Target, a DUF6922 domain-containing protein from unclassified Flavobacteriales (possibly a single domain of it): MLIENLPKNIFWDIDFSRFDEIKNKRLIIERVFTMGDLADIHKTVQFYGIEIIKKEIVKAGFLDHKTLNWVSKLLSIPKTQFKCFIKIQSNQVHWNF

Starting design, a 63-residue minibinder: MSAKERIFVALLEIMTSILEAIERKFGSRMSEEERRELREIFFELLVELWDRAQERLDRAEAQ

In silico complex, binder last:
């Protein structure tokens, strides 16, 4: 199981006894890319495959600015395709006073 | 799996192994902050290496 090989400290808010890593793949991917080390990222990429990683990471609700930049470059996905980037830009448009 | 995807996974594996080897030899001498900085350096290196590798692979395929 992937989750057994990931650090529990980045999933502090999750009850692992009820955790389904197929149903929660977006949460796992988001947490690992935001808070994990390279070993954690490697395991996660091997488990889901790069195509699933790409599909899920663009739907992430929150990626900090550093992680968004890094993931965008690494996976060759323009920042404009990320849900969290679109959300930030919409807030900026509301600020144009 | 495409050739590019296999190379990407291989680069990720190699970078992970190098970082683990460094931490194994020097980890007891490193603070938590120094470990984070090293990890960030390796993330940046991975992006740079993969970006360069993709450019070379794309040119080879075009020819």
């Amino acid at each position: 199981m992937l989750i057994e090989n990931l650090p529990k400290n980045i999933f502090w808010d999750i009850d692992f006894s009820r955790f389904d890593e197929i149903k929660n793949k977006r949460l796992i991917i988001e947490r690992v890319f935001t808070m994990g080390d390279l070993a954690d990222i490697h395991k996660t990429v091997q488990f889901y495959g790069i195509e699933i990683i790409k599909k899920e990471i663009v739907k992430a609700g929150f990626l900090d600015h550093k992680t968004l930049n890094w993931v965008s470059k690494l996976l060759s996905i323009p920042k404009t395709q990320f849900k969290c980037f679109i959300k930030i830009q919409s807030n900026q448009v509301h600020w144009n006073f | 799996m495409s050739a590019k995807e296999r190379i990407f996974v291989a680069l990720l594996e190699i970078m992970t192994s190098i970082l683990e080897a460094i931490e194994r030899k020097f980890g007891s001498r490193m603070s938590e902050e120094e470990r984070r900085e090293l990890r960030e350096i390796f993330f940046e290196l991975l992006v740079e290496l993969w970006d360069r590798a993709q450019e070379r692979l794309d040119r080879a395929e075009a020819q």

The site was a largely helical, hydrophobic surface with charged residues around it. On binder helix 1, F8, L12 and T16 lay along a strip that included target L38, I41, H42, V45 and I50. On helix 2, F43, L46, V47 and W50 covered a patch including target L38, W70 and L74, while binder E40 formed a salt bridge with target K66. All structures and binding outcomes here came from prediction, and none was measured. Each trial started from the best design so far, called the parent sequence, and was compared with it.

Trial 1 changed W to V at position 50, on helix 2, where the tryptophan had rested against target L74 and hydrogen-bonded to its backbone. The mutation was predicted to be advantageous and entered the parent sequence. Valine still touched L74, without the hydrogen bond. Helix 2 lost some neighboring contacts, but binder M1 reached target I50 and binder E5 formed a salt bridge with target K54. Removing the bulky ring may have let helix 1 settle more favorably.

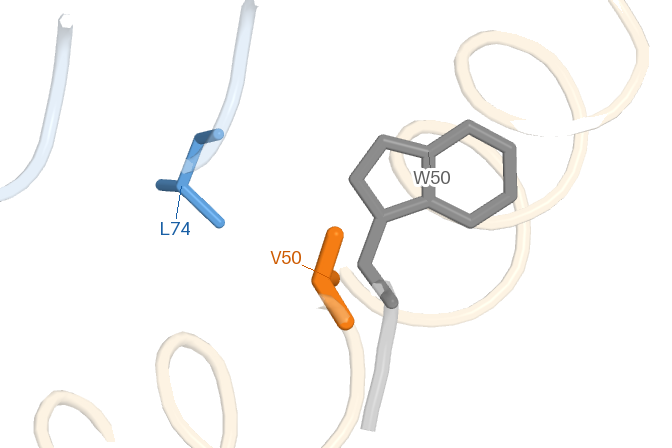
W to V at position 50 beside target L74, with the old side chain in gray, the new one in orange and the target in blue. Each close-up shows one of several predicted models, with close polar atoms joined by dashes; the text counts only contacts that most of the models share.

Trial 2 followed with V to T at position 50, replacing the valine that lay against target L74. This was predicted to be tolerated, and the parent sequence stayed as it was. Threonine made the same contact, suggesting that a small branched shape was sufficient even with a hydroxyl in place of a methyl group.

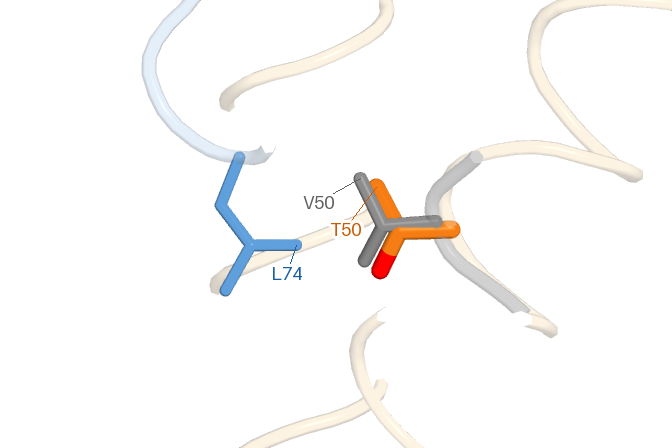
V to T at position 50, next to target L74.

Trial 3 combined R to F at position 39 with F to Y at position 43, both on helix 2. The arginine had formed a salt bridge with target D37, and the phenylalanine had touched target L38 and W70. The pair came out behind in the prediction. Both new rings kept those neighbors, but the salt bridge was gone. Either the lost charge or the added hydroxyl could have been responsible.

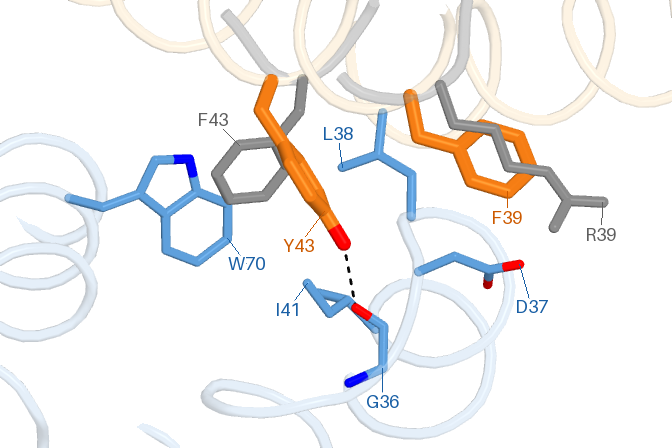
R to F at position 39 and F to Y at position 43, with target G36, D37, L38, I41 and W70.

Trial 4 introduced E to M at position 13 and R to I at position 39. The glutamate, on helix 1, had leaned on target H42, while the arginine had paired with target D37. The result was a poorer predicted binder. Methionine maintained the H42 contact, whereas isoleucine only grazed D37. As in trial 3, leaving that aspartate without its polar partner was a plausible cost, although position 39 was not changed alone.

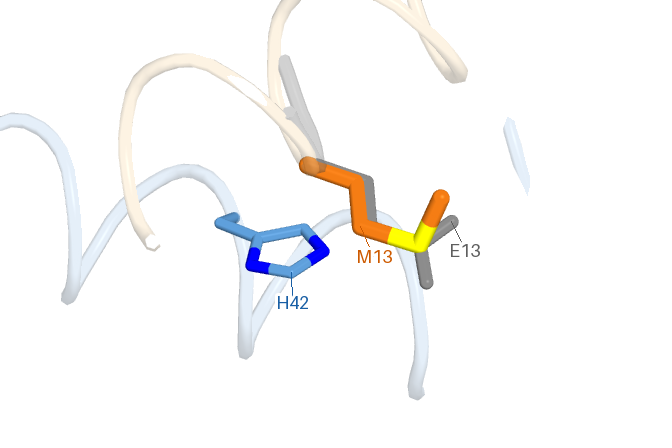
E to M at position 13, beside target H42.

Trial 5 paired E to T at position 13 with F to M at position 42. The glutamate had contacted target H42, and the phenylalanine, on helix 2, had only brushed target L38. Predicted binding was essentially unchanged, and neither mutation was kept. Threonine added a hydrogen bond to H42, and methionine remained at the fringe of L38. The new bond may have offered little over hydrogen bonding with water.

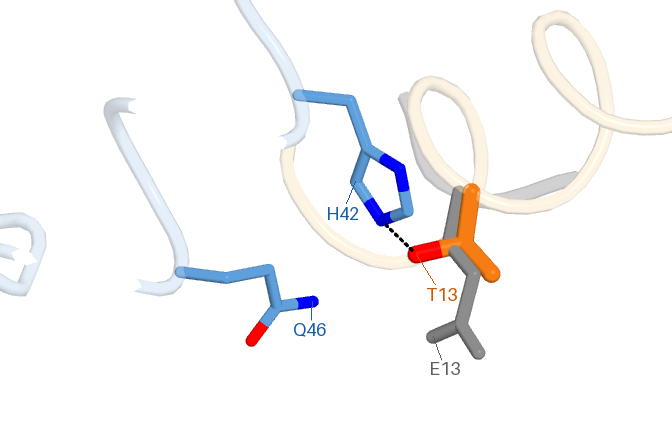
E to T at position 13, with target H42 and Q46.

Trial 6 made two mutations on helix 1, E to Y at position 5 and M to I at position 15. The glutamate had formed a salt bridge with target K54 while lying near the like charge of target E51, and the methionine had scarcely reached target L38. The outcome was a large predicted loss. The binder could not be placed reliably, so no new contacts could be described. Losing the charge at position 5 was a possible cause, though the β-branched isoleucine might also have disturbed the helix.

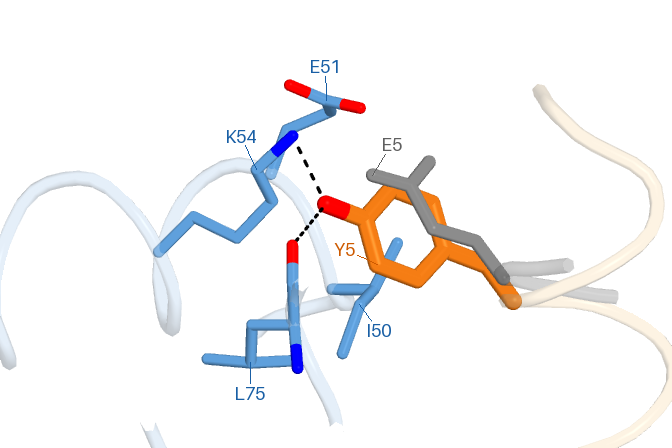
E to Y at position 5, with target I50, E51, K54 and L75.

Trial 7 joined E to L at position 5 with V to F at position 50, replacing the residues that had met target K54 and L74, respectively. This was expected to reduce affinity sharply. No dependable arrangement of the complex emerged. The pair removed the acid facing K54 and returned a large ring to position 50, and either could have unsettled the interface.

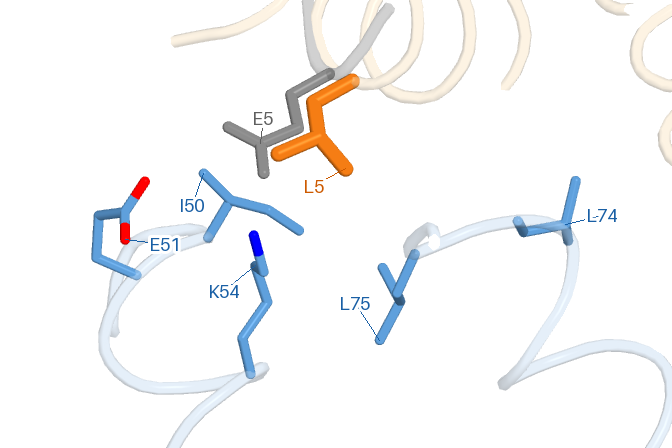
E to L at position 5, with target I50, E51, K54, L74 and L75.

Trial 8 tested E to S at position 13, where the glutamate had rested on target H42. It came out level in the prediction and was not carried forward. Serine still reached H42, which suggested that neither the length nor the charge of glutamate was needed there.

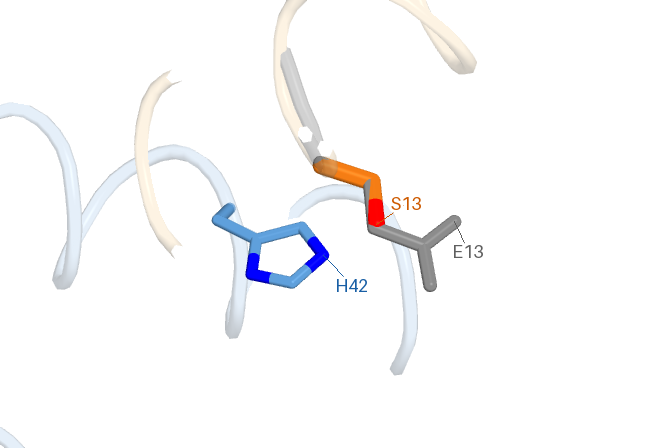
E to S at position 13, next to target H42.

Trial 9 changed L to V at position 12 and E to P at position 13. The leucine had sat among target L38, I41, H42 and V45, with the glutamate also touching H42. Together the mutations were predicted to be damaging. Both new residues contacted only H42, although helix 2 picked up contacts with target G36 and W70. Valine was probably too short to fill the hydrophobic patch, and proline, which lacks a backbone amide hydrogen, may have strained helix 1.

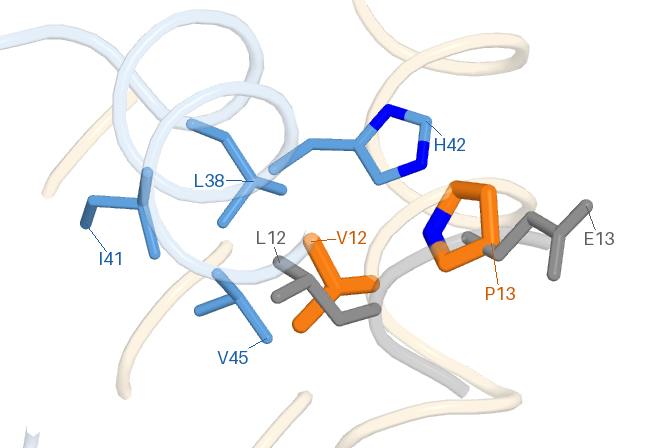
L to V at position 12 and E to P at position 13, with target L38, I41, H42 and V45.

Trial 10 made the single mutation E to Q at position 5, replacing the salt-bridge partner of target K54. It gave a predicted loss. Glutamine made only glancing contact with target I50, E51, K54 and L75. Because it is nearly the same size as glutamate but neutral, the result pointed to the negative charge as the useful feature, despite the nearby E51.

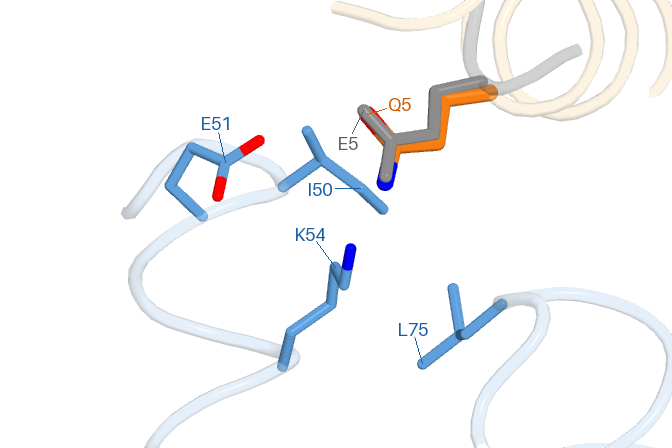
E to Q at position 5, among target I50, E51, K54 and L75.

Trial 11 combined E to Q at position 5 with V to Y at position 9. The glutamate had paired with target K54, and the valine, a turn further along helix 1, had just brushed target V45. This design came out far behind in the prediction, and its position on the target was too uncertain to assign contacts. Since glutamine alone had cost less, tyrosine appeared to add to the damage, perhaps by crowding the surface near target V45 and I50.

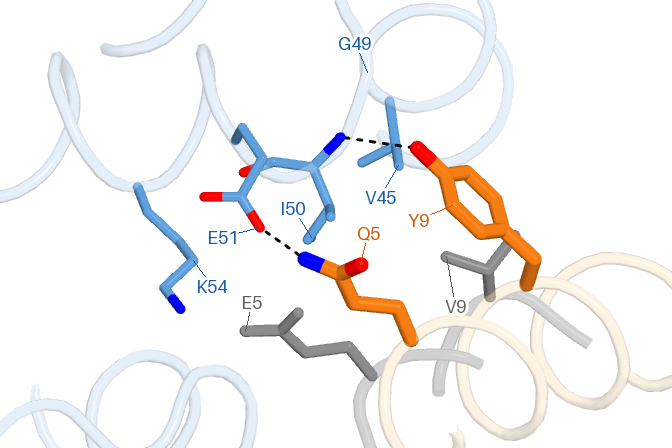
E to Q at position 5 and V to Y at position 9, with target V45, G49, I50, E51 and K54.

Trial 12 introduced F to W at position 8 and F to M at position 43. The first phenylalanine had lain against target I50, L74 and L75, and the second against target L38 and W70. The pair was predicted to be tolerated, leaving the parent sequence unchanged. Both replacements kept those contacts, and tryptophan also reached target V45 and hydrogen-bonded to the L74 backbone. The added contacts did not explain the level result, and opposing effects could not be excluded.

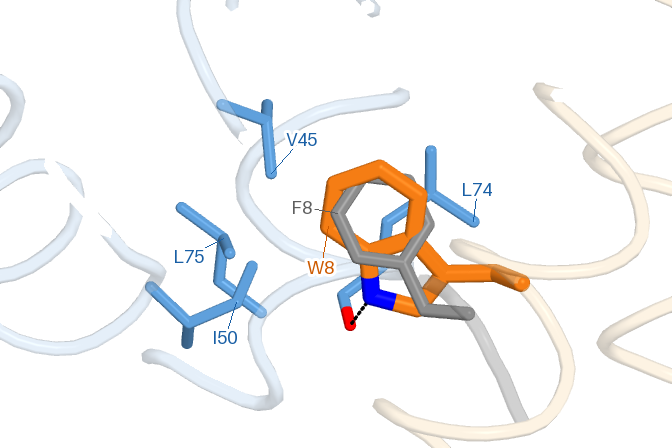
F to W at position 8, with target V45, I50, L74 and L75.

Trial 13 paired E to D at position 5 with V to I at position 9. The glutamate had bridged to target K54, while the valine had made only marginal contact with target V45. This was a better predicted binder and became the parent sequence. Aspartate preserved the salt bridge, and both new residues met target I50. Binder F8 gained contact with V45, though binder L12 lost target L38. A shorter acid and a slightly longer aliphatic residue may have fitted more closely around I50, but their contributions could not be separated.

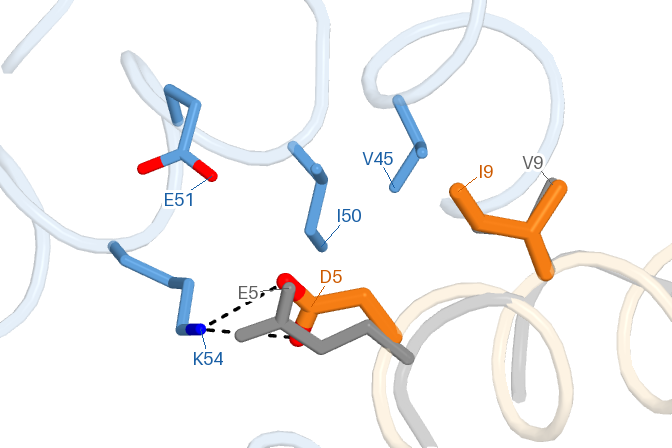
E to D at position 5 and V to I at position 9, with target V45, I50, E51 and K54.

Trial 14 tested F to Y at position 8, where the ring had nestled among target V45, I50, L74 and L75. The mutation was predicted to be severely damaging. Tyrosine lost V45, kept the others and made no hydrogen bond to the target. The larger tryptophan had been accommodated in trial 12, albeit in a different background, so the likelier problem was an unpaired hydroxyl in a hydrophobic pocket.

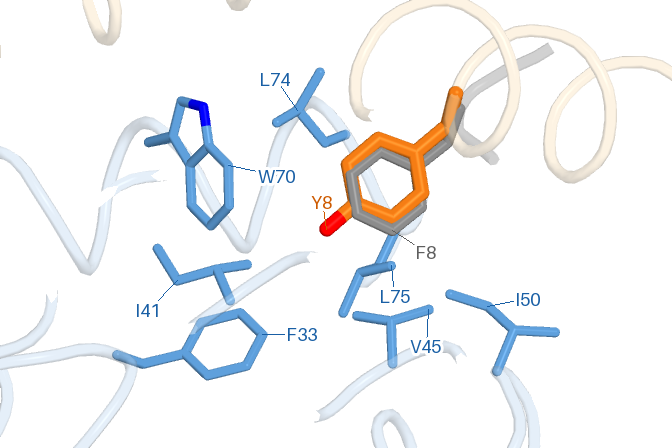
F to Y at position 8, with target F33, I41, V45, I50, W70, L74 and L75.

Trial 15 changed E to L at position 23 and F to R at position 43. The glutamate, on helix 1, had made no consistent contact with the target, while the phenylalanine had touched target L38, I41, W70 and L74. The pair was expected to enhance affinity, and both mutations were kept. Leucine stayed out of the interface. Arginine lay along L38 and W70, hydrogen-bonded to the backbone of target F33 and G36, and bonded to W70 through its own backbone. Binder L12 and T16 also regained contact with L38. Arginine's long stem and polar tip seemed suited to this boundary between hydrophobic side chains and accessible backbone, although a contribution from position 23 remained possible.

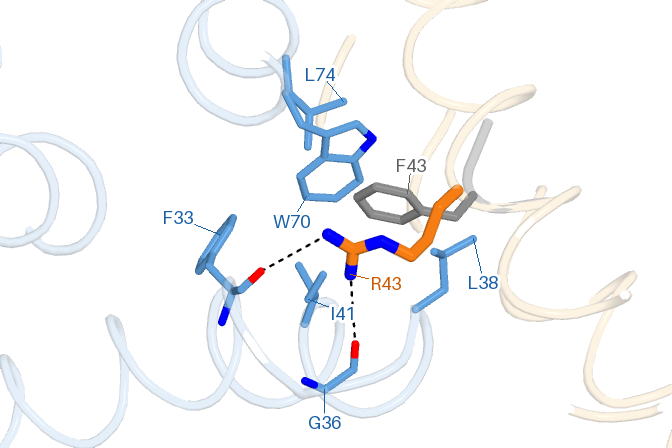
F to R at position 43, with target F33, G36, L38, I41, W70 and L74.

Trial 16 introduced T to A at position 16, on helix 1. The threonine had touched target L38 and A39 and hydrogen-bonded to the L38 backbone. There was no appreciable predicted change, and the parent sequence retained threonine. Alanine kept both neighbors without the hydrogen bond, and binder R43 lost its bond to target G36. Gains elsewhere, including a hydrogen bond from binder K4 to target S76, may have compensated.

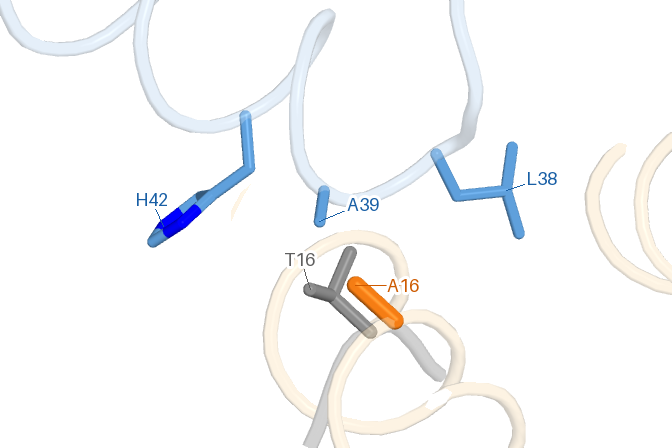
T to A at position 16, with target L38, A39 and H42.

Trial 17 changed L to Q at position 19, a helix 1 residue that had no persistent contact with the target. It produced a predicted gain and was kept. Glutamine hydrogen-bonded to target D37, while binder R39 gave up its salt bridge to that residue but stayed against it. The amide probably supplied an alternative polar partner, which the designs that removed R39 in trials 3 and 4 had lacked.

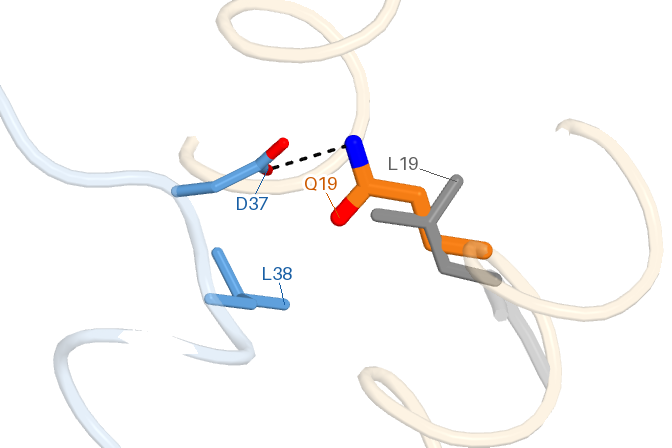
L to Q at position 19, beside target D37 and L38.

The design from trial 17 was the best overall, a far better predicted binder than the start, with a confidently modelled interface. It carried E to D at position 5, V to I at position 9, L to Q at position 19, E to L at position 23, F to R at position 43 and W to V at position 50.

Final design: MSAKDRIFIALLEIMTSIQEAILRKFGSRMSEEERRELREIFRELLVELVDRAQERLDRAEAQ

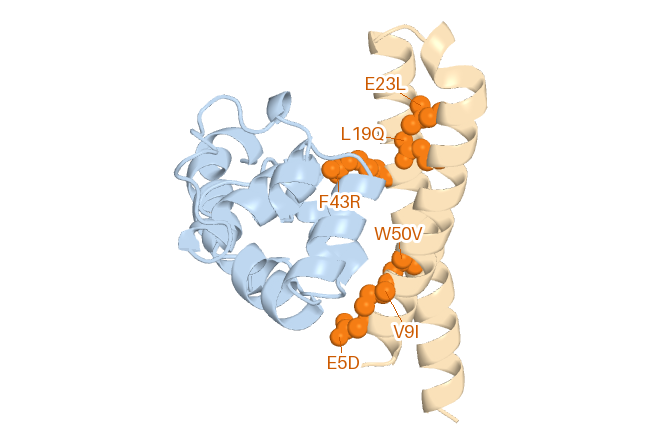
The final complex, with the target in pale blue, the binder in pale orange and the side chains that differ from the start as orange spheres.

Taken together, the predictions favored a hydrophobic center with specific polar partners around it. On helix 1, that meant phenylalanine at position 8 among target V45, I50, L74 and L75, a modest aliphatic residue at position 9 near target I50, and leucine at position 12 across target L38, I41, H42 and V45. On helix 2, binder L46 and V47 covered target L74 alongside a small branched residue, valine or threonine, at position 50. Around this center, the favored designs had an acid at position 5 for target K54, a hydrogen-bond donor for target D37 (Q19, or previously R39), and arginine at position 43 reaching the backbone of target F33 and G36. Position 13 accepted small polar residues, and position 16 accepted alanine.

The clearest things to avoid, each predicted from a single mutation, were tyrosine at position 8, loss of the charge at position 5 and tryptophan at position 50. Paired mutations also argued, less directly, against a large ring at position 9, a shortened side chain at position 12, proline at position 13, and a hydrophobic residue at position 39 when target D37 had no other polar partner on the binder.